# Shaping a minibinder for a DUF1573 protein

The target is a DUF1573 domain-containing protein from Flavobacteriaceae.

Target sequence: MKLKYILVSSLLLAFVFSMAQDKGSLVFDNTVCNYGTLKYGEYAECEFNFTNNGKSDLLINSVKSNSRSLTFKLTDSLILKNQKGKLIVIYDTNDEGPIRKTITIFSDGEPSVYTLSLKGRVLPKP

Starting binder sequence: LPFYNFYQRFLKEFEQLQNALEDAADDDEDDEEAVEEVYEEFFKHQTKKMYRMILEHIYNKYFLQ

All structures and binding outcomes described here are computed predictions, not measurements.

## The end of the first helix and the neighbouring second helix

What happens when the binder changes from A to T at position 24?

A24, in the binder's first helix, only grazes target N66, R100 and T102. With threonine, the modelled interaction gets stronger, and this becomes the best design so far. T24 hydrogen-bonds to target N66 and rests against R100 and K101, probably because it adds both a hydroxyl and a little bulk at a polar site.

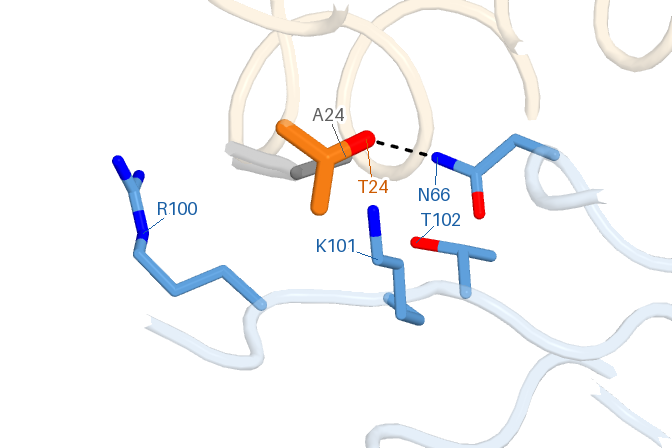
A to T at position 24, with the old side chain in gray, the new one in orange and target N66, R100, K101 and T102 in blue. In every panel, a dashed line is a polar contact in that particular model; the text follows the consensus of the predictions, so the two can differ.

What about L to M at position 21, E to D at 41, F to H at 42 and N to T at 60?

Binder L21 lies against target N66 and T102, E41 meets target S62, K64 and F106, and F42 covers target F106 and V113. Binder N60 has no lasting partner. The round brings a large predicted loss and is discarded. The variant cannot be placed reliably on the target, so there are no new contacts to explain it.

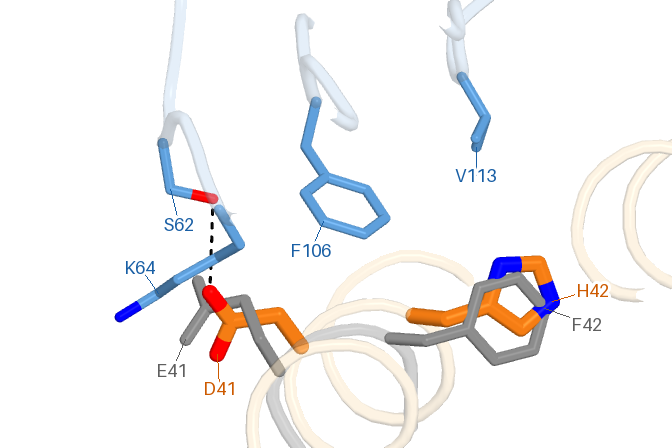
E to D at position 41 and F to H at 42, beside target S62, K64, F106 and V113.

How does E to P at position 29 fare?

E29, early in the binder's second helix, makes no consistent contact with the target. The prediction is essentially unchanged, and glutamate stays. P29 just brushes target K101. Proline is often tolerated near the start of a helix, which may be why it costs nothing evident.

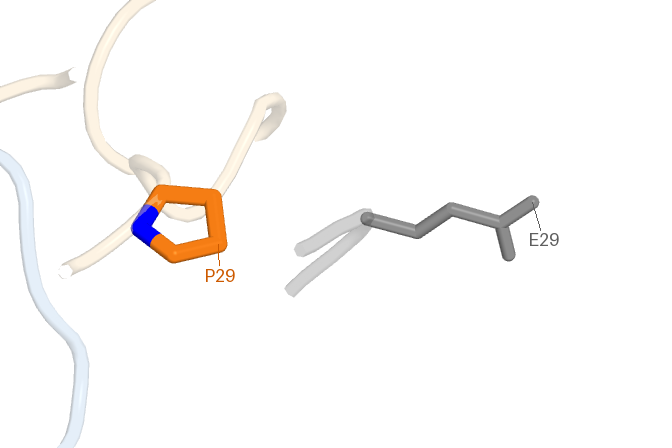
E to P at position 29, with the old binder laid onto the new pose and no target residue close enough to draw.

What does E to D at position 41 do alone?

Binder E41 hydrogen-bonds to target S62 and lies along K64 and F106. Aspartate comes out behind in the prediction and is dropped. D41 keeps those partners and even adds a salt bridge to target K64, so the contacts do not explain the loss. Perhaps the longer glutamate reaches them with less strain.

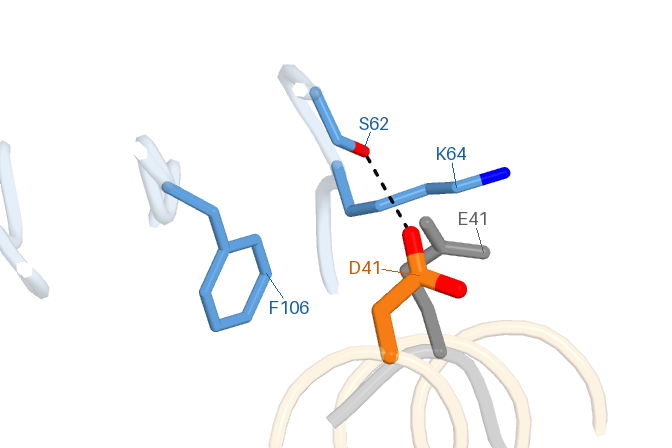
E to D at position 41, with target S62, K64 and F106.

## The target's strands and flanking loops

What follows from R to Q at position 9, L to I at 17, F to M at 42 and H to Y at 45?

Binder R9 forms a salt bridge with target E110, L17 touches target T104, and F42 covers target F106 and V113. Binder H45 sits against target F106 and hydrogen-bonds to the side chain and backbone of S112. The modelled interaction gets much weaker, and none of these substitutions is kept.

Q9 loses the salt bridge and M42 loses target V113, although I17 now also reaches target F106 and V113. Y45 gives up target F106 and the S112 hydrogen bonds, bonding to the S107 backbone instead. Disturbing the rings around target F106 may contribute to the loss.

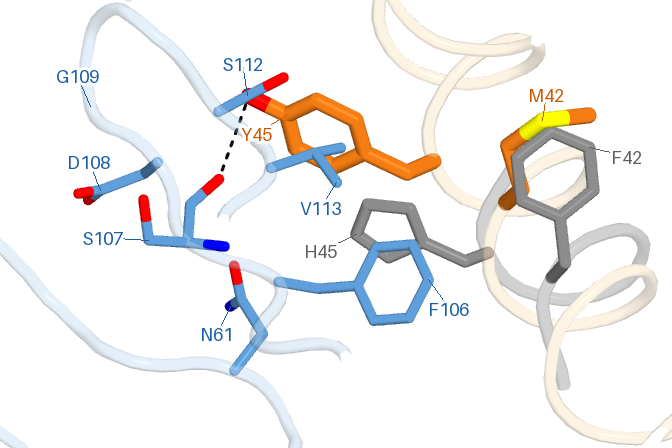
H to Y at position 45 and F to M at 42, near target F106, S107, S112 and V113.

How does the binder respond to T to I at position 24, D to V at 31, E to P at 37 and R to Y at 52?

Binder T24 hydrogen-bonds to target N66, D31 and E37 form salt bridges with target K101 and R68 respectively, and R52 skims target M19. The result is a large predicted loss, so the best design so far stands. I24 touches target N66 without a hydrogen bond, V31 and P37 lose their partners, and Y52 settles against target M19. The missing polar contacts are plausible causes, as is a proline well inside a helix.

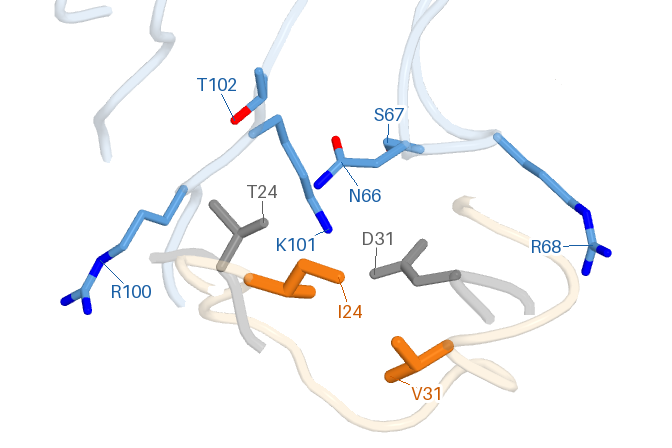
T to I at position 24 and D to V at 31, with target N66, S67, R68, R100, K101 and T102.

What comes of D to N at position 23, A to S at 34, F to Y at 42 and H to L at 45?

The backbone of binder D23 hydrogen-bonds to target R100, and A34 nestles against target N66 and S67. F42 and H45 share target F106, with H45 also bonding to target S112. This variant falls behind in the prediction and is set aside. S34 and Y42 keep their neighbours, but N23 loses its bond, and L45 retains only a touch on target S112. Leucine's side chain cannot hydrogen-bond, which may account for part of the loss.

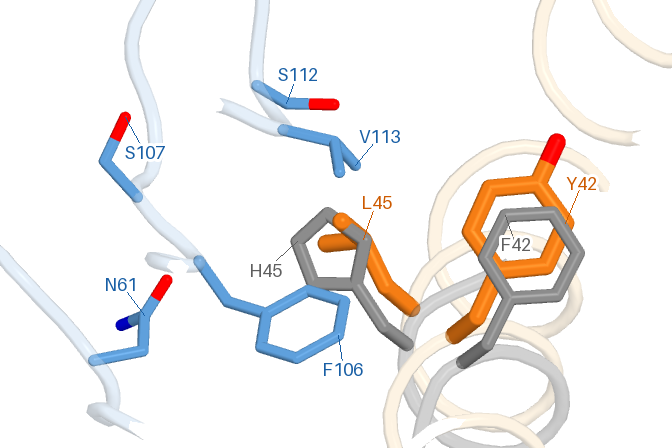
H to L at position 45 and F to Y at 42, near target F106, S107, S112 and V113.

What is the effect of A to G at position 20, L to F at 21, A to S at 34 and E to L at 41?

Binder A20 touches target T115 and bonds through its backbone to T102. L21 and A34 both adjoin target N66, while E41 bonds to target S62. The modelled interaction weakens sharply, and the set is rejected.

F21 keeps its partners, but G20, S34 and L41 lose target T115, S67 and S62 respectively. Binder D23 and T24 also lose their hydrogen bonds, suggesting that flexible glycine or bulky phenylalanine unsettles the end of the first helix.

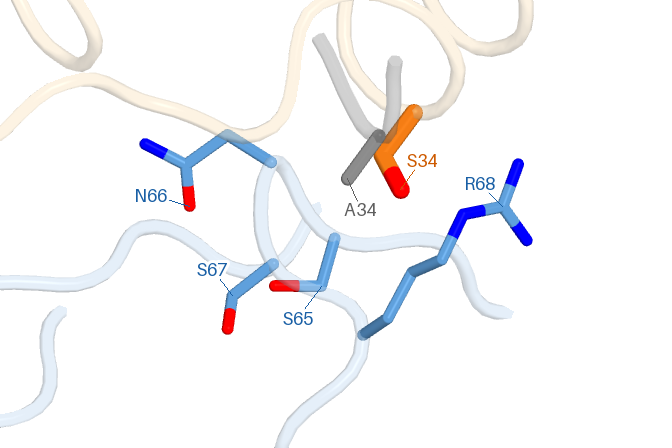
A to S at position 34, with target S65, N66, S67 and R68.

## Both helices and the patch around target S112

What changes with R to S at position 9, Q to M at 16, D to E at 30 and K to R at 49?

Binder R9 pairs with target E110, Q16 has no regular partner, D30 grazes target R68, and K49 hydrogen-bonds to target S112. The round yields a predicted gain, and all four substitutions join T24 in the best design so far.

M16 now lies against target V113, and the unchanged binder E13 gains hydrogen bonds to target S112 and contact with V113. S9 loses the salt bridge, E30 remains marginal, and R49 touches target S112 without bonding. Methionine on valine is a plausible hydrophobic benefit, though no substitution is isolated here.

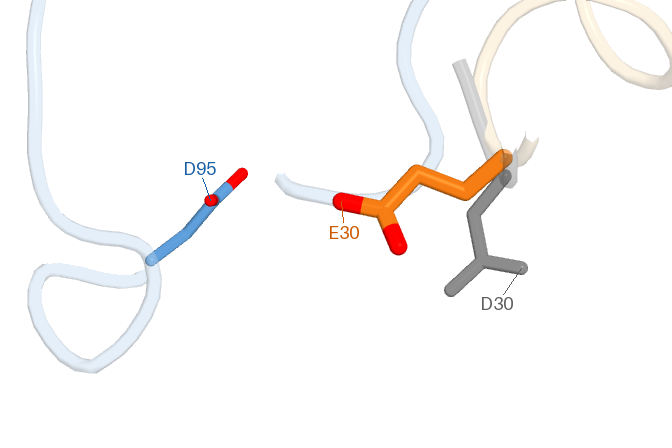
D to E at position 30, with target D95.

What happens with M to Q at position 16, T to A at 24, Q to M at 46 and R to K at 49?

Binder M16 and R49 rest on target V113 and S112 respectively, and Q46 brushes both. T24 now hydrogen-bonds to target T102 as well as N66. The variant comes out far behind in the prediction and is not adopted.

Q16 and M46 have no stable partners, A24 loses the threonine's bonds, and binder E13 lets go of target S112 and V113, although K49 regains its hydrogen bond. This fits the earlier benefit of T24 and suggests that the contacts of binder E13 and M16 also matter.

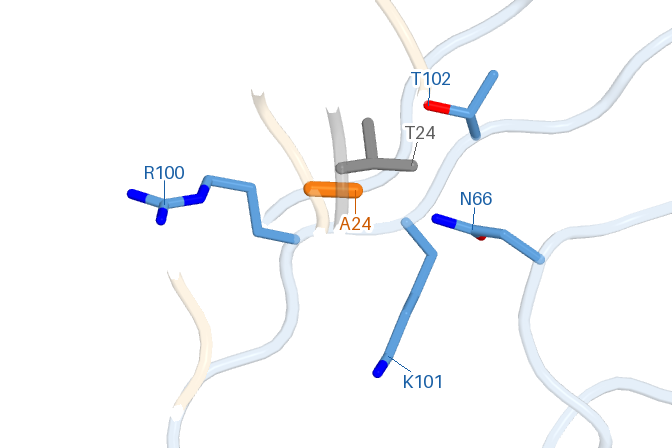
T to A at position 24, with target N66, R100, K101 and T102.

How does L to A at position 55 compare?

In the best design so far, L55 does not consistently reach the target. Alanine leaves the prediction about level and is not carried forward from this round. A55 does lie against target F15, but that contact seems to count for little.

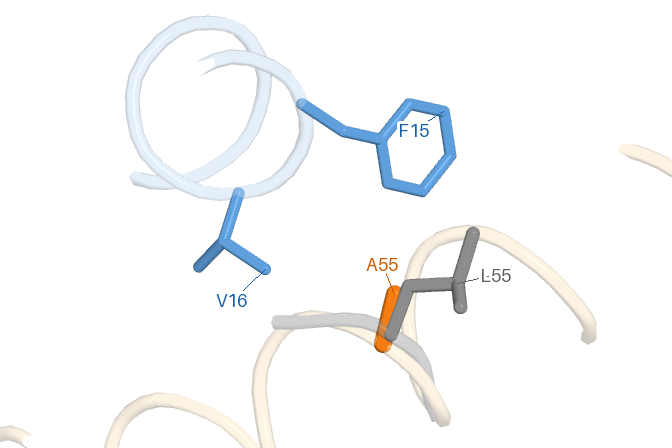
L to A at position 55, near target F15 and V16, with the old binder laid onto the new pose.

What about L to M at position 1, L to V at 17, L to N at 21 and Q to E at 46?

Binder L1 has no settled contact, L17 meets target T104, L21 meets target N66 and T102, and Q46 skims target S112 and V113. The modelled interaction gets weaker, so the old residues remain. M1 and E46 behave much like their predecessors, while V17 and N21 make only glancing contact. The two leucines probably fill space that these smaller side chains leave open.

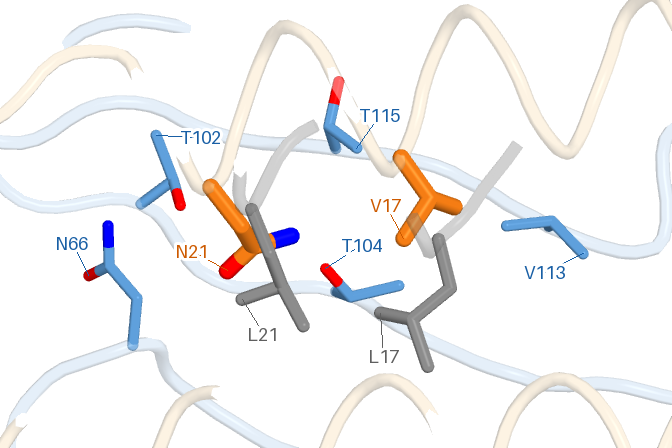
L to N at position 21 and L to V at 17, with target N66, T102, T104, V113 and T115.

What results from L to K at position 21, D to I at 23, V to T at 38 and R to L at 49?

Binder L21 adjoins target N66 and T102, D23 bonds to target R100, V38 touches target S65, and R49 touches target S112. A large predicted loss follows, and the set is dropped.

T38 gains a hydrogen bond to the backbone of target S65, but K21 disengages, and I23 and L49 keep only faint contacts. Binder A20 also loses its bond to target T102, and M16 slides from target V113 to T115. The first helix appears to shift, possibly because a charge replaces a well-fitted leucine.

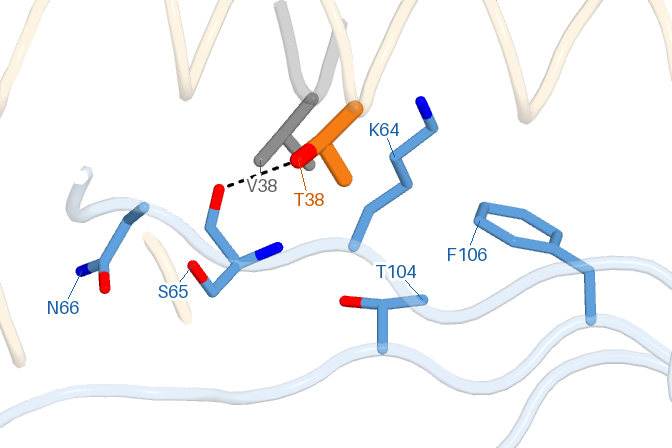
V to T at position 38, with target K64, S65, N66, T104 and F106.

## The binder's connecting loop and second helix

What does D to S at position 26 do?

D26, in the binder's loop, lightly touches target K101. There is no clear predicted gain or loss, and aspartate stays. S26 has no persistent partner, suggesting that this position contributes little in this design.

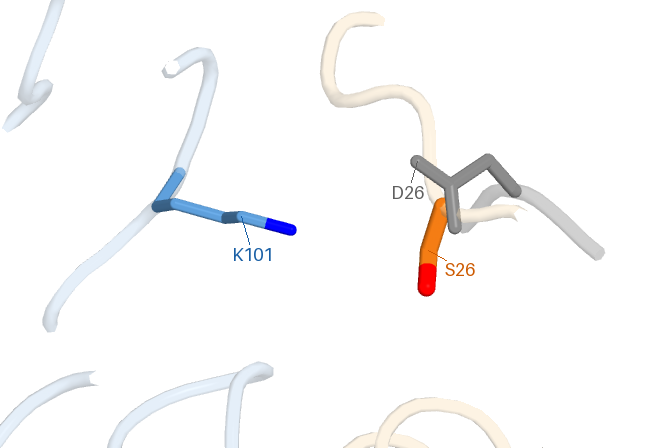
D to S at position 26, with target K101.

And V to T at position 35?

Binder V35 leans on target N66. The modelled interaction stays about as strong, and the best design so far is unchanged. T35 only grazes target N66, so close contact here seems dispensable.

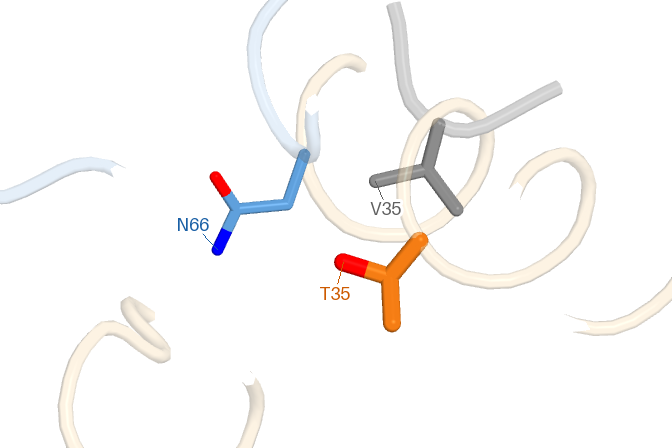
V to T at position 35, with target N66.

How do E to K at position 32, V to T at 35, L to A at 55 and H to F at 57 fare together?

Binder E32 and L55 lack regular partners, V35 touches target N66, and H57 brushes target F15. The combination comes out ahead in the prediction and becomes the best design so far.

K32, A55 and F57 make no lasting contact, and T35 skims target N66. Binder E13 sits more snugly against target S112, while H45 loses its bond to that residue's backbone. These contacts do not explain the gain. T35 and A55 are each neutral alone, so it may come from K32, F57 or the combination.

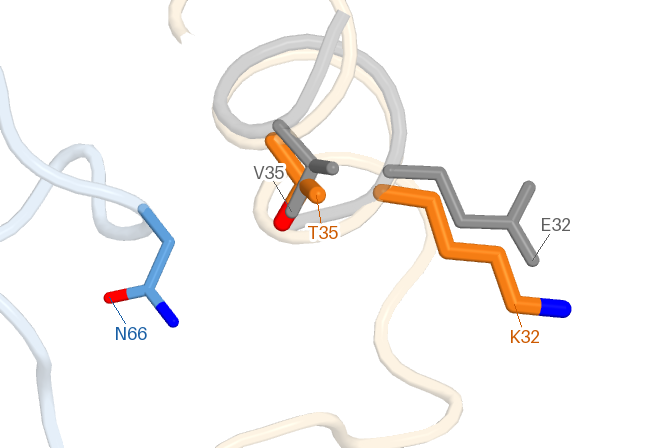
V to T at position 35 and E to K at 32, with target N66.

What comes of E to M at position 13, V to W at 38, E to Y at 41 and H to N at 45?

Binder E13 and H45 hydrogen-bond to target S112, V38 rests on target S65, and E41 meets target S62, K64 and F106. The modelled interaction gets far weaker, and none of the substitutions is retained. No dependable bound arrangement emerges, so crowding by the large rings and loss of hydrogen bonds are only possible explanations.

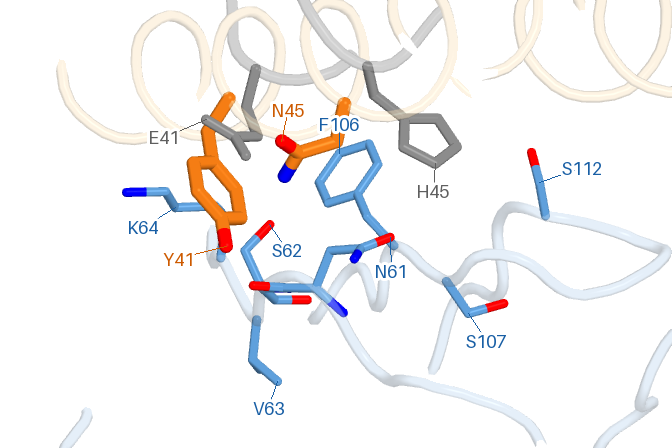
E to Y at position 41 and H to N at 45, laid onto the earlier design's pose near target S62, K64, F106, S107 and S112.

## The whole interface

The best design overall is: LPFYNFYQSFLKEFEMLQNALEDTADDDEEDKEATEEVYEEFFKHQTKRMYRMIAEFIYNKYFLQ

It carries S9, M16, T24, E30, K32, T35, R49, A55 and F57. It comes out far ahead of the starting binder in the prediction, with a confidently modelled interface.

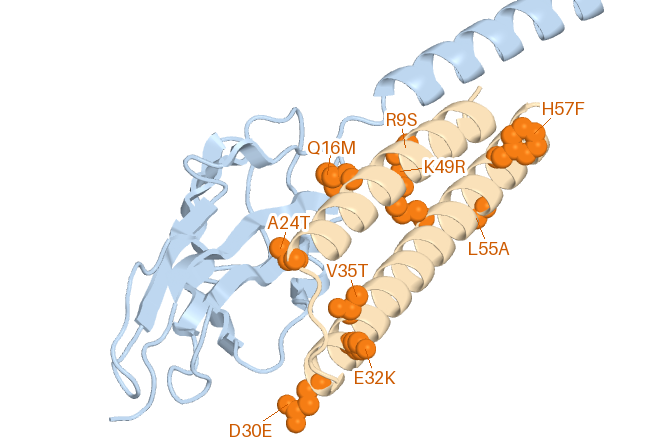
The whole final complex, with the target in pale blue, the binder in pale orange and side chains that differ from the start as orange spheres.

What does this target want from a binder?

Along the binder's first helix, the predictions favor nonpolar side chains fitted to the target's strands: M16 on target V113, L17 on T104, A20 on T115 and L21 on T102. At position 24 they favor threonine, small and able to hydrogen-bond to target N66 and T102. It is the only substitution to give a predicted gain alone.

In the second helix, the favored design sets acidic D31, E33 and E37 against target K101 and R68. Binder E41, F42 and H45 surround target F106, with glutamate preferred to the shorter aspartate at position 41. Binder H45 and, from the first helix, E13 supply hydrogen bonds to target S112.

The predictions disfavor designs that shrink L17 and L21, put a charge at 21, remove the acidic salt bridges, place glycine or proline well inside a helix, or replace H45. Those warnings come from combined substitutions, so individual blame is uncertain. Binder positions 26, 29, 35 and 55 tolerate the single substitutions tried and appear to offer more freedom.